# Tuning a minibinder against a SpoU-type RNA methyltransferase

Target, a bacterial tRNA/rRNA methyltransferase SpoU type domain-containing protein: MKLSFVLVSPARAANVGAAARAIKTQGFSELIVVNSQAHREEEAAWVACGAEDILANIREVASLEELREEFELMVATTARERGSPRHYLSPAELGEQLSHQQEQVKRTAIVFGCEASGLSNADLSICDLLSYVPGGLRPFQRKVQREPTALYL

Starting design, a 64-residue minibinder: MSKEERLEEALEQSQEMAEENGMPEEAAEQAKKTVREAFKRTNGNISPQEVKRIFIMFFIRAIQ

In silico complex, binder last:
């Protein structure tokens, strides 16, 4: 089974560059961008340091539907535990599910939403599986945290 | 080499590569915890690709 990573509507060039570095650290190379050209901005190249080959070979598509025929399995990721009646798999549980489908599945897409809003309900409905990945901390946070009450603004 | 020793070696390698390239330490710890869960769920039959997939999922999530 071959894995490809998909960013839907990434808004920030830095996040696309960082995603390219992320997949390269583990020996993957296929990154697809949906409904965005953020990867073309200079900051993506600056952040992608060491992964410029992945960045240069990014495939652009207009909608997630365009990928549906290329992948036997499409996995949506979410930081939210709610918003759909469908079952959410942990990344560990996802592994068991992928193993069950390994004989029929040659290509699997792991799909991430945009920074602010994640995947739309339309995008979620295209995907075969949902995986819950808890919201992460900001990259490299210092011991001193920002004031939490800013979230109520 | 035992399955457990192979797991620890794979975890160390994946973590080192990811953290050197900007993965936050807390995300790396979550990824390792999840890999150990997957190791238990599969009776030690986790593939190297699965370890790497789990790291990437937490890495990308952390940068968004």

The site on the target combines a hydrophobic patch (Leu3, Phe5, Leu94, Ile110, Phe112 and Val133) with two helical stretches, one running from Asn15 to Gln26 and the other from Pro91 to Gln102. The binder lays its third helix across the patch, while its first helix sits near the target's Gln26 and its second near Ala92.

Every structure and binding outcome here comes from a prediction model, with nothing measured. Each round adds mutations to the best design so far, the incumbent, and compares the result with it.

## Round 1: N21G/E50I/K52R

N21G/E50I/K52R is predicted to be deleterious. In helix 1, Gly21 holds the target's Arg21 only through a backbone hydrogen bond and gives up Asn21's packing on Thr25. In helix 3, Ile50 settles against the target's Gly95, Leu98 and Ser99, while Arg52 trades contact with Phe28 for a hydrogen bond to Gln26's backbone. The binder's Gln49 and Arg53 also lose hydrogen bonds, which may offset the added packing.

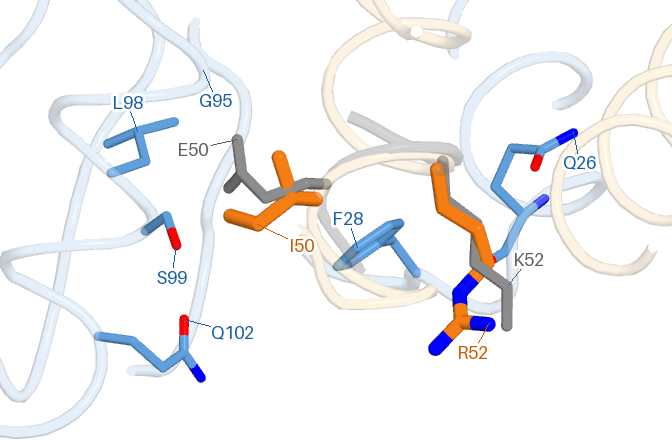
E50I and K52R near the target's Gln26, Phe28, Gly95 and Leu98, with old side chains in gray, new ones in orange and target residues in blue. Throughout, dashed lines are the polar contacts of just the one model drawn; the text counts only contacts that most of the models share.

## Round 2: S14D/I60F

With S14D/I60F, predicted binding is weaker. Phe60 reaches more of the target's hydrophobic patch than isoleucine does, adding Phe5, Leu7, Ala22 and Ile23. However, Asp14 loses the hydrogen bonds that serine makes to the target's Gln26. Either that loss or crowding by the ring could be responsible.

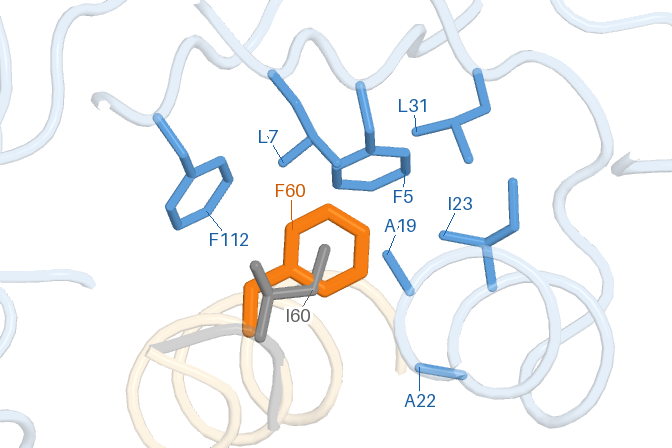
I60F among the target's Phe5, Leu7, Ala19, Ile23 and Phe112.

## Round 3: A18V/M57K

A18V/M57K is predicted to be strongly deleterious, and the binder cannot be placed reliably. In the incumbent, Met57 lies on the target's Leu94, Ile110 and Val133, where a lysine would probably have to bury its charge. Valine also adds bulk at position 18, close to the target's Thr25 and Gln26.

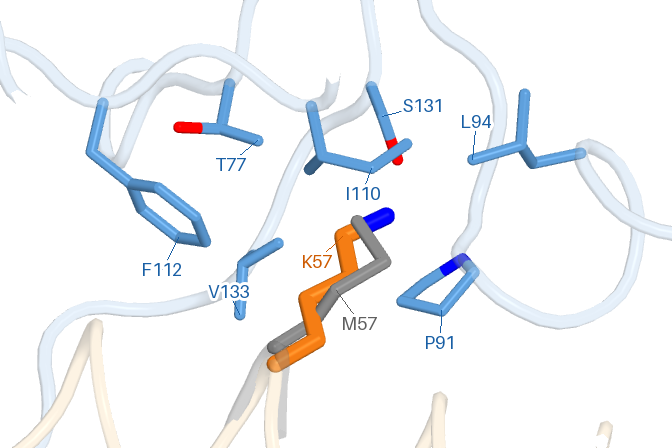
M57K laid onto the earlier pose, near the target's Leu94, Ile110 and Val133.

## Round 4: T34S/Q49E/F59D

Predicted binding weakens with T34S/Q49E/F59D. In helix 2, Ser34 swaps threonine's packing on the target's Pro91 and Ala92 for a hydrogen bond to Ala92's backbone. Glu49 loses glutamine's hold on the target's Met1 and Leu3. Asp59 still meets the target's Ala22, but a carboxylate is probably a poor partner for that methyl group.

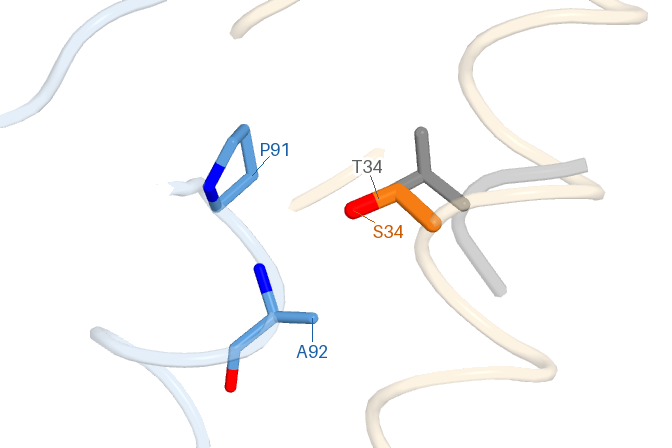
T34S beside the target's Pro91 and Ala92.

## Round 5: P24M/Q49Y/I63Y

P24M/Q49Y/I63Y makes predicted binding much weaker. Tyr49 hydrogen-bonds to the backbone of the target's Met1 and Leu3, and Tyr63 adds a backbone hydrogen bond to Asn15. Such gains do not explain the result. Loop position 24 has no lasting target contact with either residue, though its proline may help shape the binder.

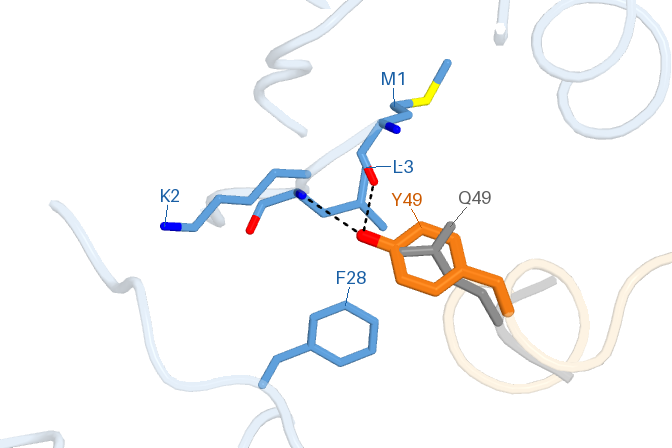
Q49Y next to the target's Met1, Lys2, Leu3 and Phe28.

## Round 6: R41H/F58E

The pair R41H/F58E is predicted to be highly deleterious. His41 replaces arginine's salt bridge to the target's Glu96 with a hydrogen bond. Phe58 covers the target's Pro91, Val133 and Pro134, whereas Glu58 only grazes Val133. Exchanging an aromatic ring for a charge on this nonpolar surface is plausibly costly.

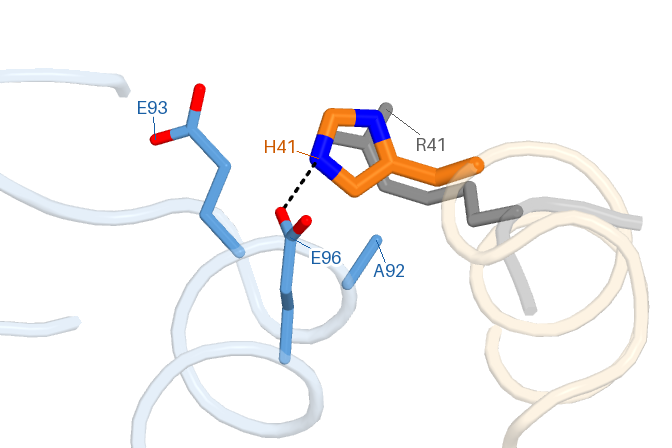
R41H near the target's Ala92, Glu93 and Glu96.

## Round 7: M17Q/R53M

M17Q/R53M is predicted to be beneficial, and the variant becomes the incumbent. Met53 gives up arginine's hydrogen bond to the backbone of the target's Pro91, but keeps the packing on Leu3, Leu94 and Leu98 and extends it to Ile110. An uncharged, flexible chain likely suits these leucines better. Position 17 stays at the fringe of the interface.

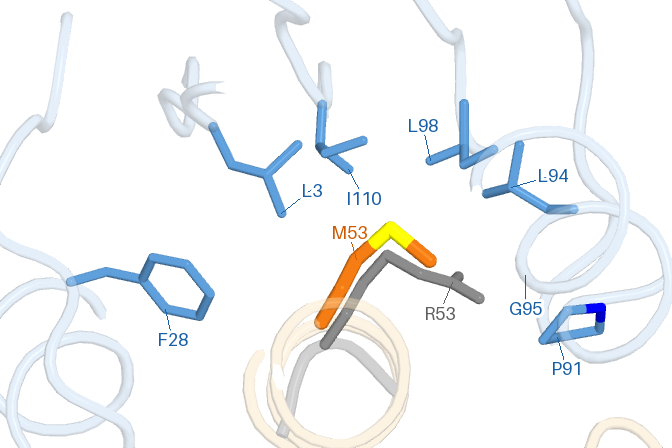
R53M among the target's Leu3, Leu94, Leu98 and Ile110.

## Round 8: N21E/I60L

N21E/I60L is predicted to be neutral, so the incumbent stays. Glu21 forms a salt bridge with the target's Arg21 in place of a hydrogen bond. Leu60 keeps the target's Ala19 and Phe112 and adds Phe5, while the binder's Met53 slips off Ile110. Both positions appear to tolerate these swaps.

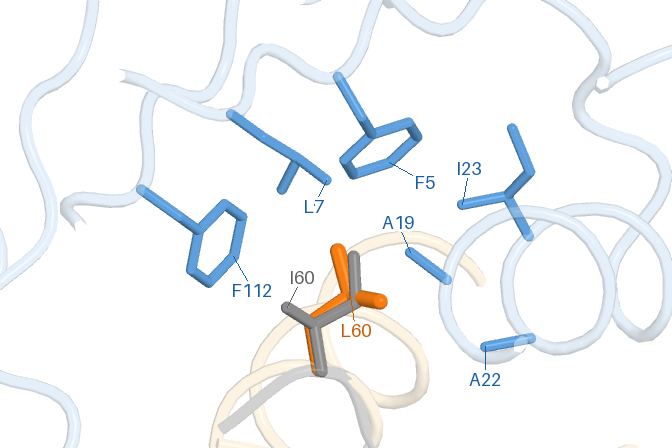
I60L facing the target's Phe5, Ala19 and Phe112.

## Round 9: Q17M/A38V

Predicted binding is about the same with Q17M/A38V, and neither mutation is kept. The restored Met17 rests on the target's Thr25, and Val38 extends alanine's contact with Ala92 to Gly95. That methionine can return without evident cost points to R53M as the source of round 7's gain, although A38V clouds the comparison.

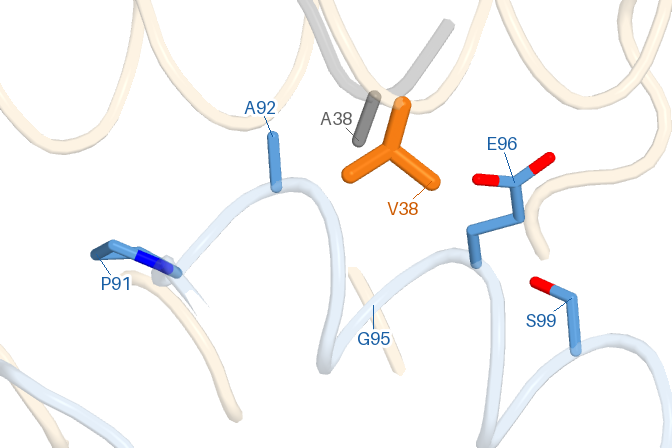
A38V against the target's Ala92 and Gly95.

## Round 10: I56A/F59Y

For I56A/F59Y, predicted binding is weaker. Ala56 still meets the target's Phe5, Gln26 and Phe28 but no longer reaches Ile23, probably leaving a gap under helix 3. Tyr59 keeps the target's Ala22 and adds Thr25, while the binder's Asn21 loses its side-chain hydrogen bond to Arg21.

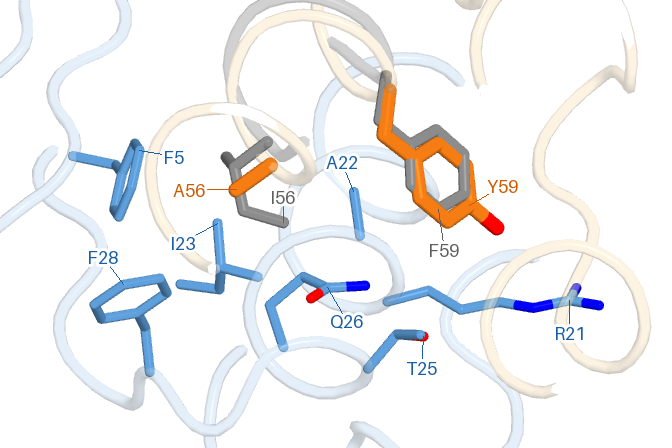
I56A and F59Y near the target's Phe5, Ala22, Ile23, Thr25 and Phe28.

## Round 11: A38S/F55M

A38S/F55M is predicted to be deleterious. Ser38 adds a hydrogen bond to the backbone of the target's Ala92, and Met55 lies on Gln26 as phenylalanine does. The binder's Glu50 and Arg61 lose contacts with the target's Gly95 and Val133, respectively, but the mutated positions show no clear cause.

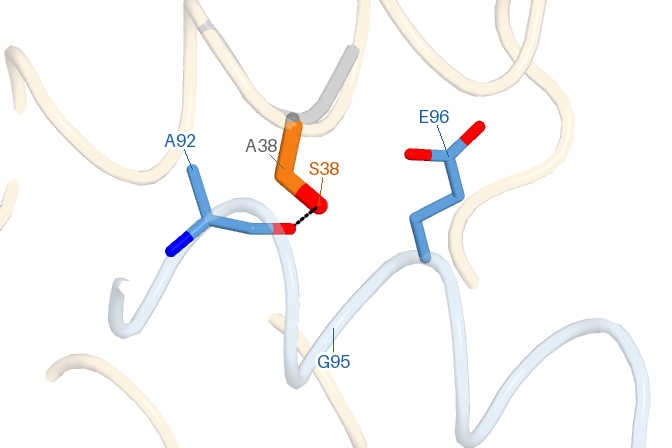
A38S beside the target's Ala92, Gly95 and Glu96.

## Round 12: S14N/F58V

Predicted binding is far weaker with S14N/F58V. Asn14, like aspartate earlier, fails to keep serine's hydrogen bonds to the target's Gln26. Val58 loses the target's Pro91 and Pro134 and merely brushes Val133, suggesting that a nonpolar residue here also needs enough reach.

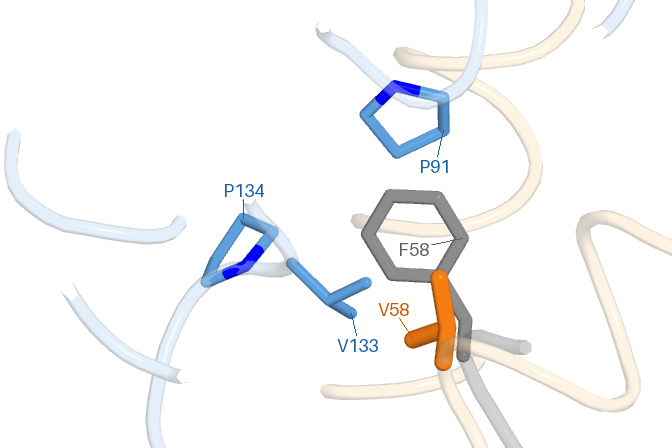
F58V opposite the target's Pro91, Val133 and Pro134.

## Round 13: E20A/N21G/E50I

E20A/N21G/E50I is predicted to be beneficial and gives a new incumbent. Ile50 lies on the target's Gly95 and Leu98, giving up glutamate's contacts with Ser99 and Gln102. Gly21 hydrogen-bonds through its backbone to the target's Arg21, and Ala20 makes no persistent contact.

N21G and E50I also appear in round 1, where predicted binding is weaker. Now they come with E20A instead of K52R, in a binder carrying M17Q/R53M. Ile50 may suit a methionine neighbor at 53 better than an arginine, but no variant isolates that effect.

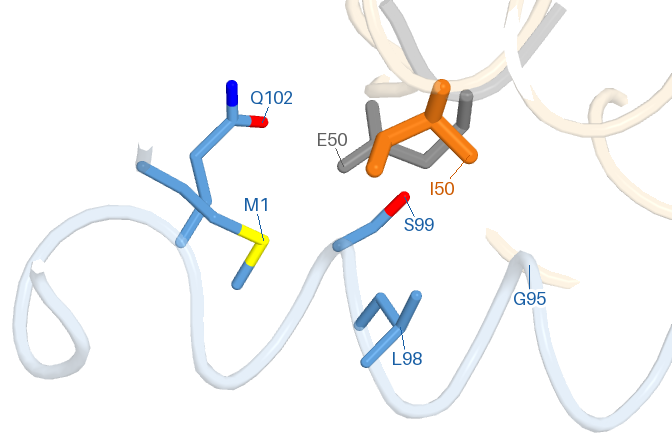
E50I near the target's Gly95, Leu98, Ser99 and Gln102.

## Round 14: Q30M/F59I/I60V

Q30M/F59I/I60V weakens predicted binding. Met30, in helix 2, gains packing on the target's Pro134, and Ile59 stays on Ala22. The shorter Val60 keeps the target's Phe112 but loses Ala19, and the binder's Phe55 comes off Gln26. Smaller side chains may leave helix 3 less snugly seated.

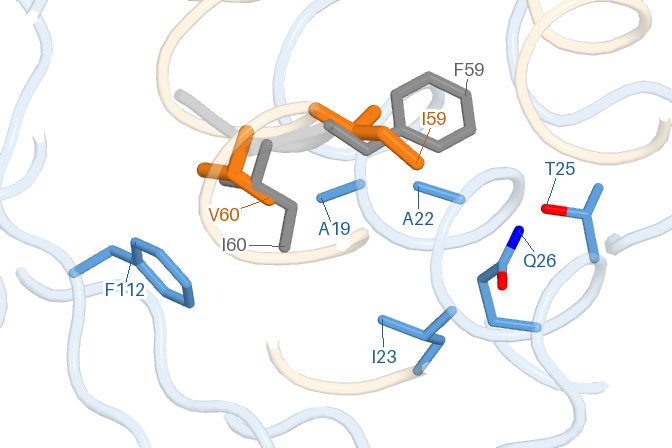
F59I and I60V near the target's Ala19, Ala22 and Phe112.

## Round 15: F58M/F59W

F58M/F59W is predicted to be strongly deleterious, and the binder adopts a different pose. The two positions effectively switch sides: Met58 moves to the target's Gln26, while Trp59 leaves Ala22 for Pro91 and Ala92. The original phenylalanines may help set the orientation of helix 3.

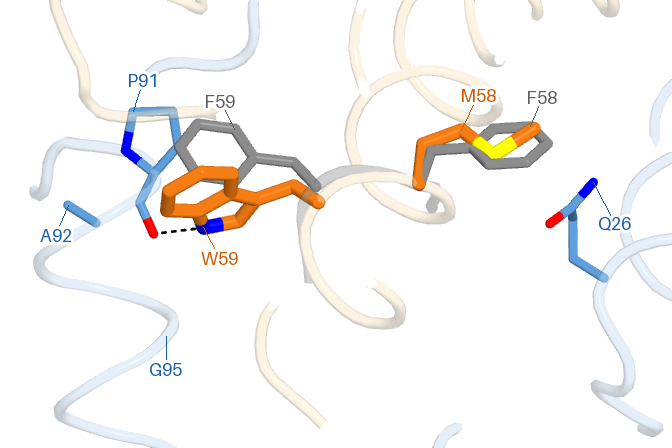
F58M and F59W with the old binder laid onto the new pose, near the target's Gln26, Pro91 and Ala92.

## Round 16: M57L/F59I/Q64L

With M57L/F59I/Q64L, predicted binding is weaker. Leu57 keeps the target's Val133 but shifts from Leu94 to Pro91 and Phe112, so branching may alter the fit. Ile59 again meets the target's Ala22. At the binder's C-terminus, Leu64 gains nonpolar contacts but cannot make glutamine's hydrogen bond to the backbone of the target's Gly113.

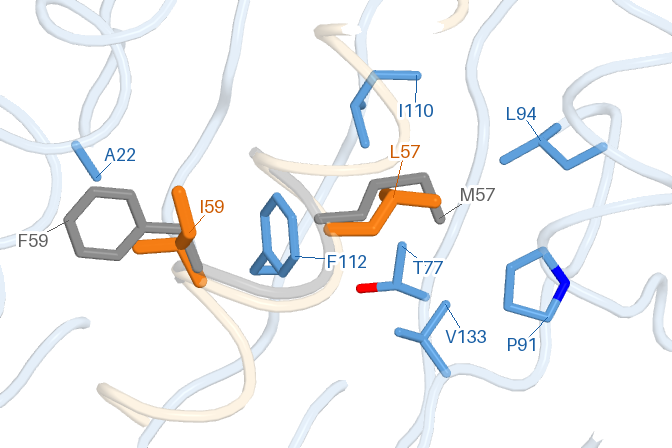
M57L and F59I near the target's Ala22, Pro91, Leu94, Phe112 and Val133.

## Round 17: A18N/I46N/F55H

A18N/I46N/F55H leaves predicted binding much weaker. Asn18 hydrogen-bonds to the target's Gln26, and Asn46, in a loop, to Ser99. Yet the binder's Ser14 loses its own bonds to Gln26, and His55 largely gives up phenylalanine's packing there. As in round 3, a larger residue at 18 may disturb this corner.

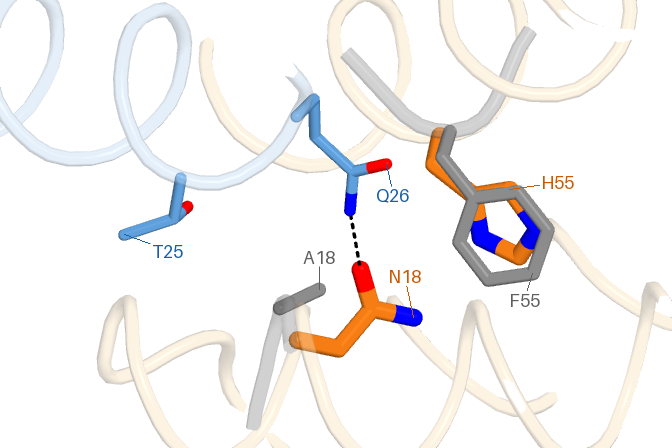
A18N and F55H around the target's Thr25 and Gln26.

## Round 18: E25Q/K52R

E25Q/K52R is predicted to be neutral and is not carried forward. Position 25 has no stable target contact before or after. Arg52 keeps lysine's packing on the target's Gln26 and Phe28 and adds a hydrogen bond to Gln26's backbone, so either long, basic side chain seems to fit.

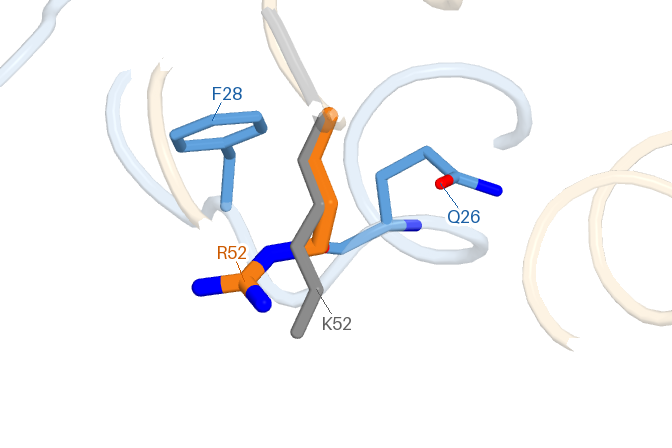
K52R beside the target's Gln26 and Phe28.

## The final design

The best design overall comes from round 13 and carries M17Q/E20A/N21G/E50I/R53M. Its predicted binding is stronger than the starting design's, and its interface is modelled with confidence.

Final sequence: MSKEERLEEALEQSQEQAEAGGMPEEAAEQAKKTVREAFKRTNGNISPQIVKMIFIMFFIRAIQ

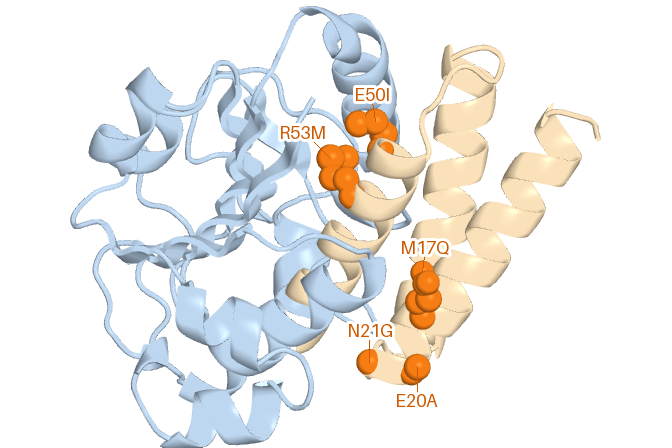
The final complex, with the target in pale blue, the binder in pale orange and side chains that differ from the start as orange spheres.

## What this target wants

Mutations were always made in groups, so lessons about single positions are inferences. The predictions favor a largely nonpolar face on the binder's helix 3: Met53 among the target's leucines, Ile56 reaching Ile23, Met57 on Leu94 and Val133, and isoleucine or leucine at 60 against Ala19 and Phe112. Ile50 can extend this face, at least alongside Met53. Phenylalanines are favored at 55, 58 and 59, especially at 58, where every replacement accompanies much weaker predicted binding.

Around that core, the predictions favor Ser14 hydrogen-bonding to the target's Gln26, a small Ala18 nearby, Arg41 paired with Glu96, and glutamines at 49 and 64 bonding to the target's backbone. Positions 17, 21 and 52 look more forgiving.

They argue against charges at 57 to 59, shorter side chains at 56, 58 and 60, and disruption of the contacts around the target's Gln26. Extra hydrogen bonds at the rim do not by themselves signal stronger predicted binding.